Client: Which surface does my minibinder cover on CsgA, a short chain oxidoreductase from Aspergillus?

The target sequence is: MTLAPVYKGSPTPAYKITKAALNMLTVQYAQDYASEGFTFLAVSPGWLQTEMGGSRADLPPATGAKAVLDIVQKATPSQNGKALNIHVPGWEENEGLNQYDGKELPW

My starting binder is: QARRRVVFTDEDVREMERFLRLQAELDRLAVAQDHDPPPPDGAARQAGMIVARPPDGSLFVLSLSEGLLLFFLRRLRRAQ

Co-folded model of the target and the binder:
Amino acid sequence: MTLAPVYKGSPTPAYKITKAALNMLTVQYAQDYASEGFTFLAVSPGWLQTEMGGSRADLPPATGAKAVLDIVQKATPSQNGKALNIHVPGWEENEGLNQYDGKELPW
Amino acid sequence: QARRRVVFTDEDVREMERFLRLQAELDRLAVAQDHDPPPPDGAARQAGMIVARPPDGSLFVLSLSEGLLLFFLRRLRRAQ
């Protein structure tokens, strides 16, 4: 989630670079294994209420886990190489930093 | 032969949850060693992951912490 408007003012160049690298790595795997019928996706699992994410994070970890597994179960070849947001019902138009709408993420 | 009816069990969810918790911890440790300042409270700190689905319909999950990815890139220059 490196191009969301709320992140444009954040001084996190290393974080942004590592996310771009993860996305490019996903594209490379998608290209290398496409003839073998693999589908590769980069998935952002949400801001989770782990011990390190804090109690103010958006989602219980189980909610994020279910949403990631749903993407995996529903993945299609047309999504190969894409970076995807998770979908969490009720969070599609959240006013906070993250909208969990299940859409492709710009990078 | 629609094997798409297999849904993930509660155990699968707990395994994925454990995986996500571990990944978040590794990302936190990597950020502490990073050039960036810590993000402000409320900033998203989302561990990225790569998911692979082979043609046989099985599931394969690869996940890299942000810190592990940075470390990995430093080591890719040459292996001669």
């Amino acid at each position: 989630m490196t191009l969301a408007p709320v992140y444009k003012g954040s001084p996190t160049p290393a974080y942004k670079i590592t996310k771009a690298a993860l996305n490019m790595l996903t594209v490379q795997y998608a290209q290398d294994y496409a003839s073998e019928g693999f589908t590769f996706l980069a998935v952002s699992p949400g801001w989770l209420q782990t011990e390190m994410g804090g109690s103010r994070a958006d989602l219980p970890p189980a909610t994020g886990a279910k949403a990631v597994l749903d993407i995996v179960q529903k993945a299609t070849p047309s999504q190969n190489g894409k970076a995807l947001n998770i979908h969490v019902p009720g969070w599609e138009e959240n006013e906070g930093l993250n909208q969990y709408d299940g859409k492709e993420l710009p990078w | 032969q629609a094997r798409r009816r297999v849904v993930f069990t509660d155990e699968d969810v707990r395994e994925m949850e454990r995986f996500l918790r571990l990944q978040a911890e590794l990302d936190r440790l990597a950020v502490a060693q990073d050039h960036d300042p810590p993000p402000p409270d409320g900033a998203a700190r989302q561990a990225g992951m790569i998911v692979a689905r082979p043609p046989d319909g099985s599931l394969f999950v690869l996940s890299l912490s942000e810190g592990l990815l940075l470390f990995f890139l430093r080591r890719l220059r040459r292996a001669q």

Consultant: The binder's first helix lies across target Pro45, Met52 and the helix from Pro61 to Gln73. Its first strand pairs with the target strand from Thr39 to Val43, near Leu22. Every structure and outcome here is computed, and none is measured. The baseline is the best design so far, starting with yours.

Client: Binder Val13 touches target Lys66 and Leu69, and Glu25 touches Met52. Would V13I+E25Q bind better or worse?

Consultant: Neither; it is predicted to be about the same, so the baseline stays. Ile13 only grazes target Ala62, Ala65 and Leu69. Gln25 still meets Met52, a contact that apparently needs no charge.

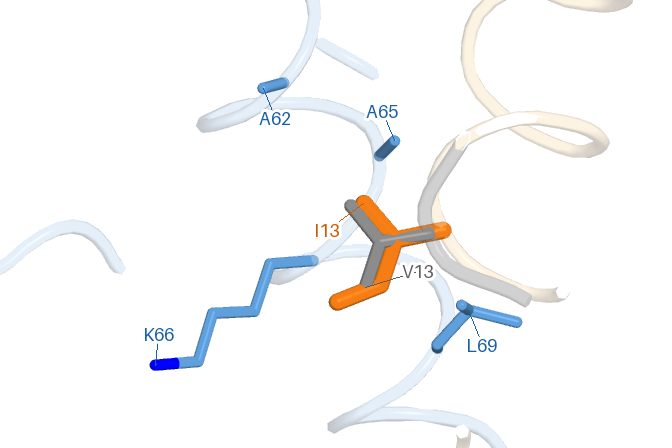
V13I near target Ala62, Ala65, Lys66 and Leu69, with the old side chain gray, the new orange and the target blue. Throughout, dashed lines are the polar contacts of just the one model drawn; the description keeps to bonds found in a majority of the models.

Client: Binder Glu17 rests on target Pro61 and Ala62, while Asp36 has no steady partner. If I introduce E17A+D36R, does binding go down?

Consultant: No, predicted binding holds steady, and the baseline stays. Ala17 still reaches target Pro61 and Arg36 finds no partner, so the glutamate's length seems dispensable.

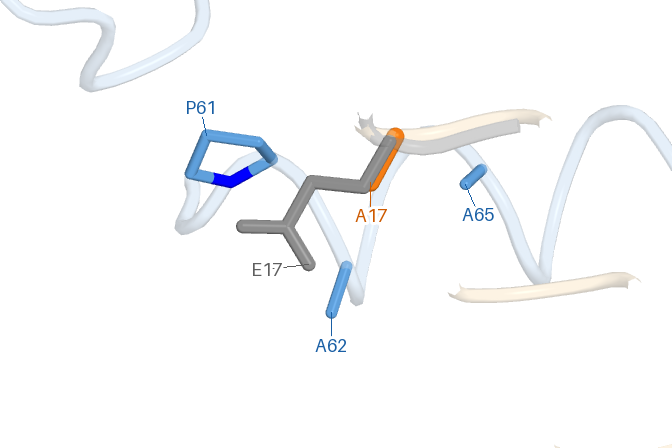
E17A beside target Pro61, Ala62 and Ala65.

Client: Binder Arg28 touches target Met52, Ile50 touches Leu22, Leu25 and Tyr29, and Ala52 touches Phe40. Judge R28P+I50V+A52G: does binding drop?

Consultant: No, it climbs in the prediction, making this the baseline. The binder shifts: Val50 meets target Leu22, Leu25 and Thr26, Gly52 skims Thr39 and Phe40, and Pro28 loses contact. Smaller strand residues may seat better, but no single replacement can take the credit.

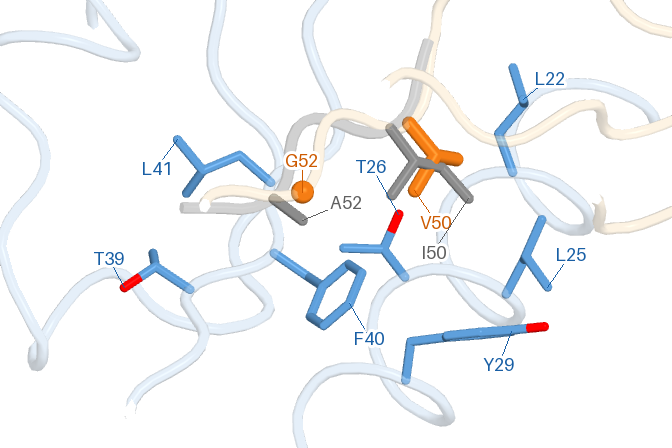
I50V+A52G among target Leu22, Leu25, Thr26, Tyr29 and Phe40.

Client: Binder loop residues His35, Pro39 and Gly67 have no steady target contacts. Would H35Q+P39E+G67S be better or worse?

Consultant: About the same, as modelled, so it is not kept. The new residues find no partners either, which probably explains it.

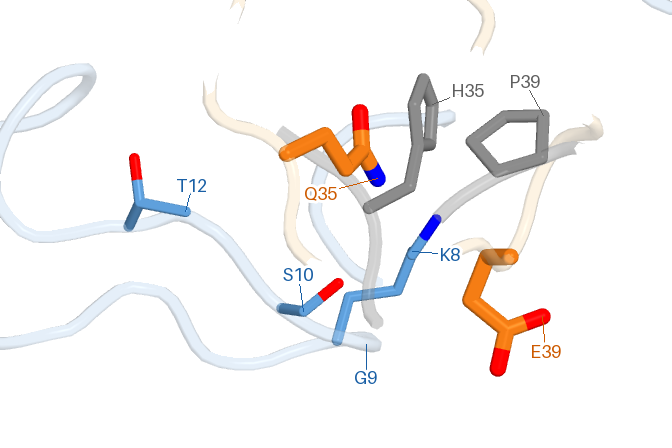
H35Q+P39E near target Lys8, Gly9, Ser10 and Thr12, with the old binder laid onto the new pose.

Client: Binder Arg53 pairs its backbone with target Thr39 and hydrogen-bonds to the backbones of Val72 and Ala75. Pro54 touches Phe38. With R53L+P54A, does binding go down?

Consultant: No, predicted binding goes up, and both are kept. Leu53 retains the Thr39 pairing and rests on target Val72, while Ala54 still meets Phe38. Leucine may suit that nonpolar neighbor, or losing proline may relax the strand.

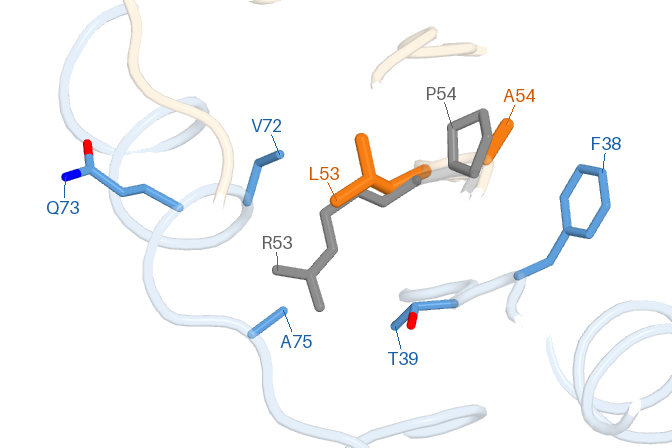
R53L+P54A beside target Phe38, Thr39, Val72, Gln73 and Ala75.

Client: Binder Phe8 lies on target Lys66, Leu69, Asp70 and Gln73. Arg21 touches Pro61, and Ala32 has no steady partner. Does F8W+R21E+A32G lower binding?

Consultant: Yes, it is predicted to drop, so the baseline stays. The binder shifts, Trp8 leaves target Lys66 and Asp70 while hydrogen-bonding to Leu69's backbone, Glu21 moves to Thr50, and Gly32 brushes Tyr15. The larger ring, reversed charge or helix-loosening glycine could each contribute.

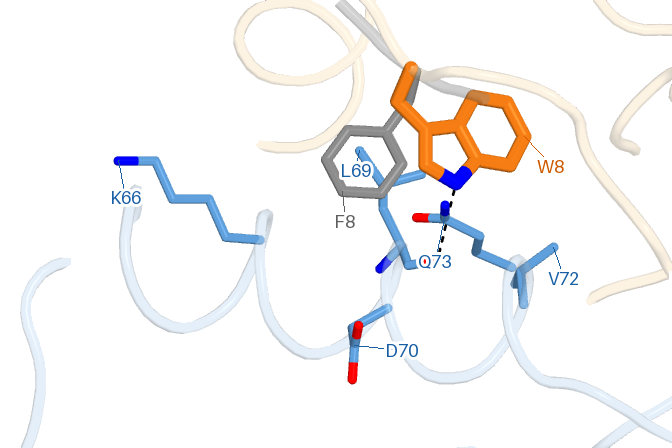
F8W against target Lys66, Leu69, Asp70, Val72 and Gln73.

Client: Besides Phe8 on that patch, binder Val7 grazes target Gln73 and Gln33 touches Tyr15. Would V7S+F8H+Q33I be better or worse?

Consultant: Far worse in the prediction, and it is set aside. His8 keeps only target Leu69 and Gln73, hydrogen-bonding to the latter, while Ser7 and Ile33 keep their neighbors. The binder shifts, loosening its hold on target Val72 and bringing its Glu25 near target Glu51, where like charges may repel.

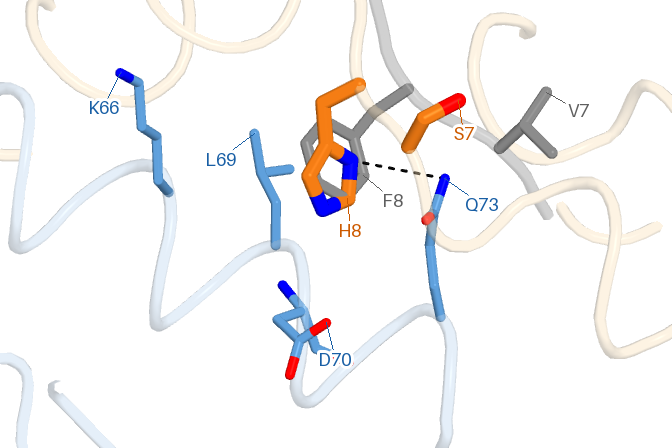
F8H+V7S near target Lys66, Leu69, Asp70 and Gln73.

Client: Binder Met16 sits on target Ala65, Val68 and Leu69, Ala24 touches Thr50, and Pro28 has no steady partner. If I introduce M16L+A24G+P28R, does binding go down?

Consultant: No, it is predicted to rise, giving a new baseline. Leu16 keeps the same nonpolar partners, Gly24 skims target Thr50 to Met52, and the restored Arg28 meets Glu51 and Met52. Binder Glu25 and Asp27 also reach that loop. Removing a helix-breaking proline plausibly helps, though the effects are not separated.

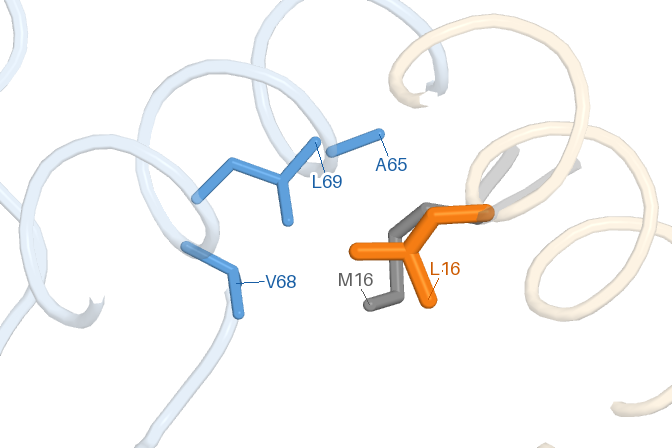
M16L against target Ala65, Val68 and Leu69.

Client: Binder Met49 pairs with target Val43 and touches Pro45 and Val68. Pro55 rests on Gly37 and Phe38. Judge M49F+P55V: does binding drop?

Consultant: Yes, predicted binding falls steeply, so the baseline stays. No reliable binding arrangement emerges, leaving the new contacts unknown. A rigid ring may not fit where flexible methionine does, or the loop may need its proline.

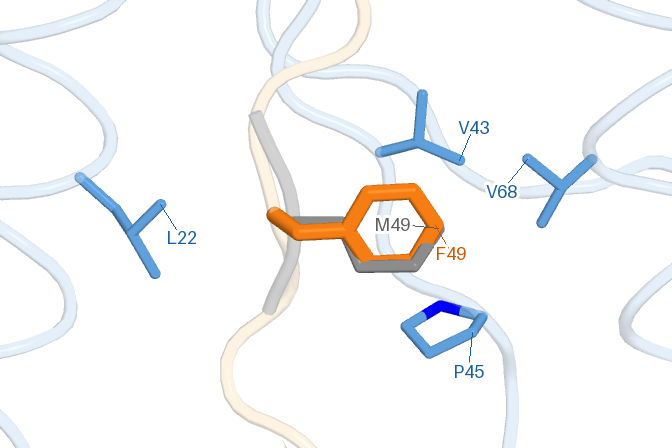
M49F near target Leu22, Val43, Pro45 and Val68.

Client: Binder Val31 and Pro39 both touch target Met52. Would V31I+P39V be better or worse?

Consultant: Neither, by the prediction, and it is not kept. Ile31 stays on target Met52 while Val39 lets go, suggesting that the proline's contact contributes little.

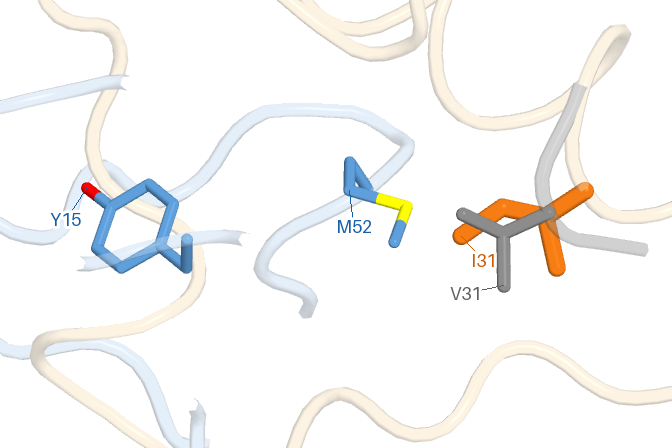
V31I beside target Tyr15 and Met52.

Client: Binder Asp36 has no steady partner, and Gln46 touches target Pro11 and Tyr15. With D36R+Q46K, does binding go down?

Consultant: No, predicted binding goes up, and this becomes the baseline. Lys46 lies along target Gly46, Trp47 and Asn98, hydrogen-bonding to Asn98 and, through backbone, to Tyr15. Binder Ala47 gains a backbone hydrogen bond to target Ser44. Arg36 remains unpartnered, so lysine's long chain and polar tip are the likelier cause.

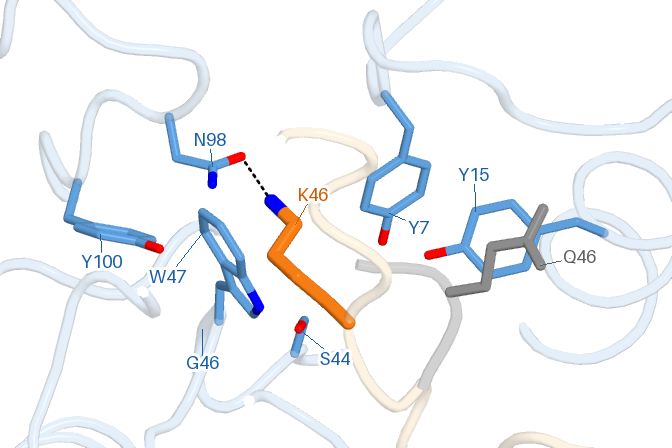
Q46K near target Tyr15, Ser44, Gly46, Trp47 and Asn98, with the old binder laid onto the new pose.

Client: Binder Phe8 still covers its patch around target Leu69. Pro40 grazes Ser10, and Gly48 grazes Lys19, Leu22 and Val43. Does F8P+P40D+G48P lower binding?

Consultant: No, it holds steady as modelled, and the baseline stays. Pro8 keeps target Leu69 and Gln73, Asp40 has no partner, and Pro48 settles on Lys19 and Leu22. Gains may offset losses, but position 8 apparently can do without an aromatic ring.

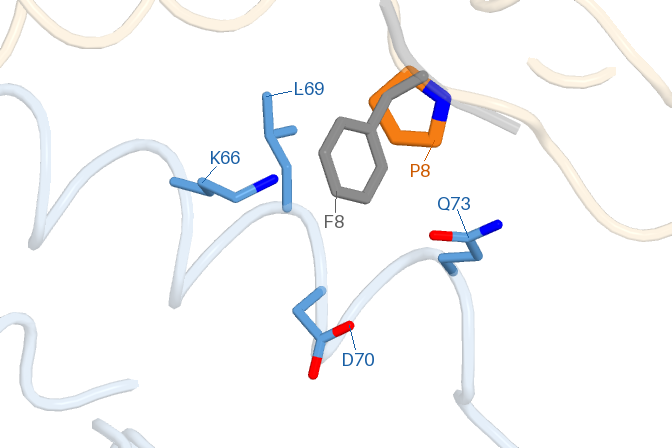
F8P beside target Lys66, Leu69, Asp70 and Gln73.

Client: Binder Arg5 has no steady partner, and Lys46 holds target Tyr15, Gly46, Trp47 and Asn98. Would R5I+K46Q be better or worse?

Consultant: It is predicted to be far worse, and is discarded. Ile5 finds no partner, Gln46 only brushes the target, and binder Ala47 loses target Ser44 and Pro45. This mirrors the earlier gain with lysine, strengthening the inference that Lys46 matters.

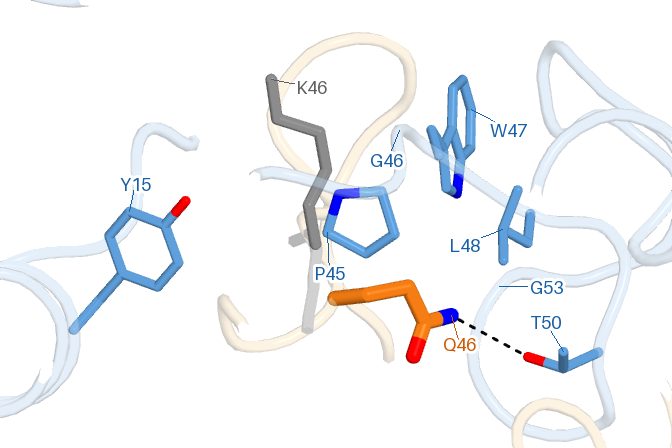
K46Q near target Tyr15, Pro45, Gly46, Trp47 and Leu48.

Client: Binder Leu16 sits on target Ala65, Val68 and Leu69, Pro40 grazes Ser10, and Glu66 touches Met52. If I introduce L16I+P40K+E66Q, does binding go down?

Consultant: Yes, sharply in the prediction, so the baseline stays. Ile16 misses target Val68, Lys40 and Gln66 have no partners, and binder Lys46 leaves target Asn98. Isoleucine branches near the backbone and may fill this patch less well than leucine or methionine, though the blame could be shared.

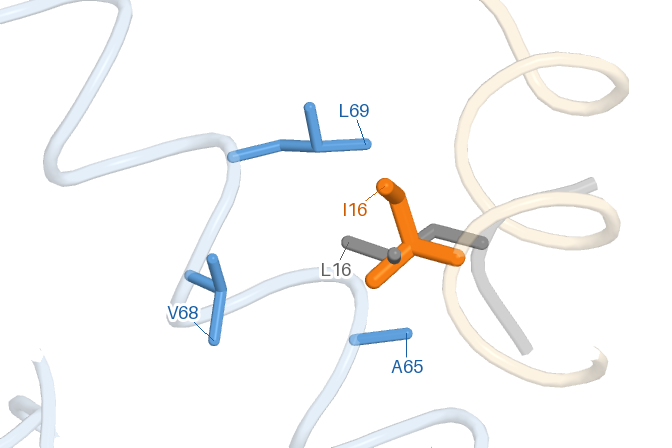
L16I against target Ala65, Val68 and Leu69.

Client: Binder Glu17 touches target Pro61 and Ala62. Ala47 touches Pro45 and has a backbone hydrogen bond to Ser44. Judge E17A+A47Q: does binding drop?

Consultant: No, predicted binding holds, and the baseline stays. Ala17 keeps both partners, and Gln47 keeps the Ser44 bond, which needs no particular side chain. Binder Lys46 loses its hydrogen bond to target Asn98, so that bond alone seems inessential.

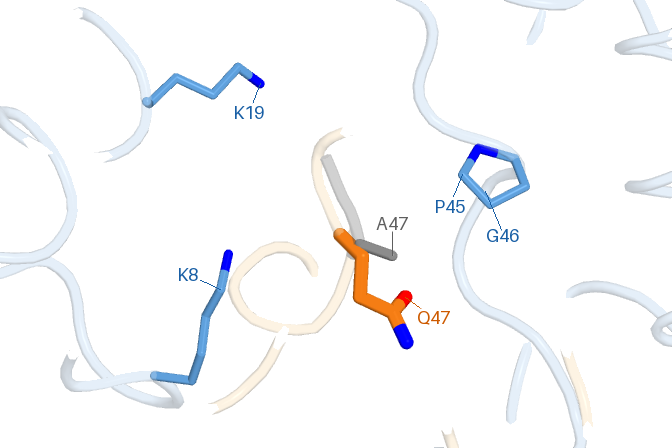
A47Q near target Lys8, Lys19, Pro45 and Gly46.

Client: Binder Ala47 meets target Ser44 and Pro45, Gly48 grazes the Leu22 area, and Val50 touches Leu22 and Thr26. Would A47Q+G48P+V50M be better or worse?

Consultant: About the same in the prediction, so it is not kept. Gln47 retains target Ser44, Pro48 meets Tyr15 and Leu22, and Met50 adds Leu25, Tyr29 and Phe40. There seems to be room here, but binder Lys46 leaves target Asn98 and the extra packing brings no net gain.

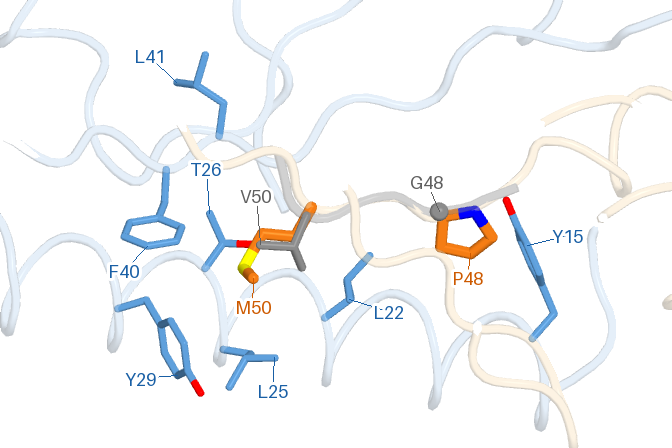
V50M+G48P among target Tyr15, Leu22, Leu25, Thr26, Tyr29 and Phe40.

Client: Binder Val7 grazes target Gln73, Pro39 touches Met52, and Asp41 forms a salt bridge with Arg56. With V7G+P39V+D41Q, does binding go down?

Consultant: Yes, predicted binding drops heavily, and the baseline stays. Gly7 and Val39 keep their neighbors, but neutral Gln41 gives up target Arg56 for Trp47. Since P39V was tolerated earlier, the lost charge pair is a likely cause, though glycine could also loosen its loop.

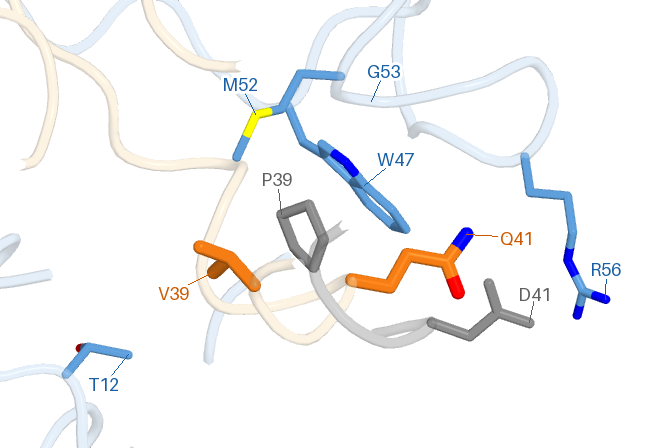
D41Q+P39V near target Trp47, Met52 and Arg56.

Client: Binder Arg3 grazes target Gly37 and Thr39, Leu20 sits on Pro45, Leu48 and Ala65, and Asp41 pairs with Arg56. Does R3M+L20K+D41E lower binding?

Consultant: Yes, greatly as modelled, so it is discarded. The prediction settles on no dependable complex. Burying lysine's charge in a nonpolar hollow is the likeliest problem, although glutamate, while keeping the charge at position 41, may be too long.

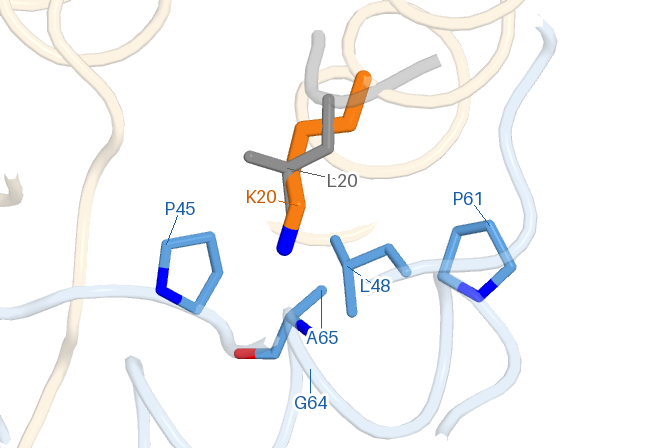
L20K near target Pro45, Leu48, Pro61 and Ala65, with the variant laid onto the earlier design's pose.

Client: Binder Arg21 touches target Pro61, and Glu66 touches Met52. Would R21N+E66L be better or worse?

Consultant: Far worse, by the prediction, so the baseline stays. Asn21 only brushes target Thr50 and Pro61, Leu66 has no partner, and binder Phe8 slips off target Lys66 and Asp70. These modest changes do not fully explain so large a loss.

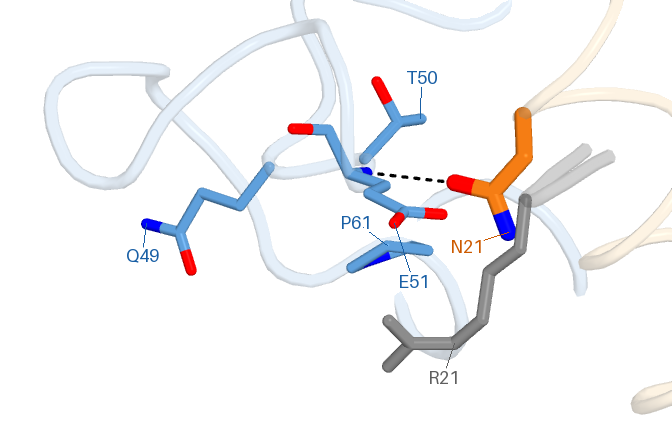
R21N near target Gln49, Thr50, Glu51 and Pro61.

Client: Which design is best overall?

Consultant: The baseline reached with D36R+Q46K, predicted to bind far better than your start, with a confidently modelled interface. It carries M16L+A24G+D36R+Q46K+I50V+A52G+R53L+P54A.

Its sequence is: QARRRVVFTDEDVRELERFLRLQGELDRLAVAQDHRPPPPDGAARKAGMVVGLAPDGSLFVLSLSEGLLLFFLRRLRRAQ

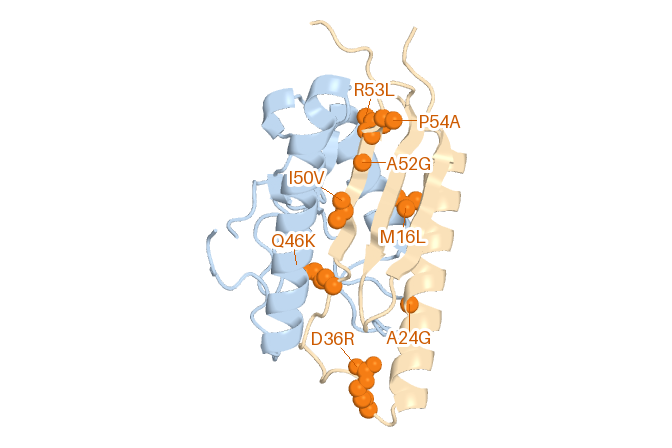
The whole final complex, with the target pale blue, the binder pale orange and side chains that differ from the start as orange spheres.

Client: What does this target want from a binder?

Consultant: The predictions favor a strand whose positions 49, 51 and 53 pair with target Val43, Leu41 and Thr39, with flexible Met49, nonpolar valine or methionine at 50, and Leu53 against target Val72. On the binder's helix, they favor Leu16 and Leu20 over the nonpolar surface around target Pro45, Ala65 and Val68, and Arg28 beside target Glu51 and Met52. In the loop, they favor Lys46 along target Trp47 and Asp41 opposite target Arg56. Binder positions 17, 39 and 47 appear forgiving.

They disfavor designs with a charge at binder position 20, a ring at 49, isoleucine at 16, glutamine at 41 or 46, or tryptophan or histidine at 8, as well as those replacing Arg21 or Glu66. Because replacements come in groups, each preference is an inference, with Lys46 the best supported.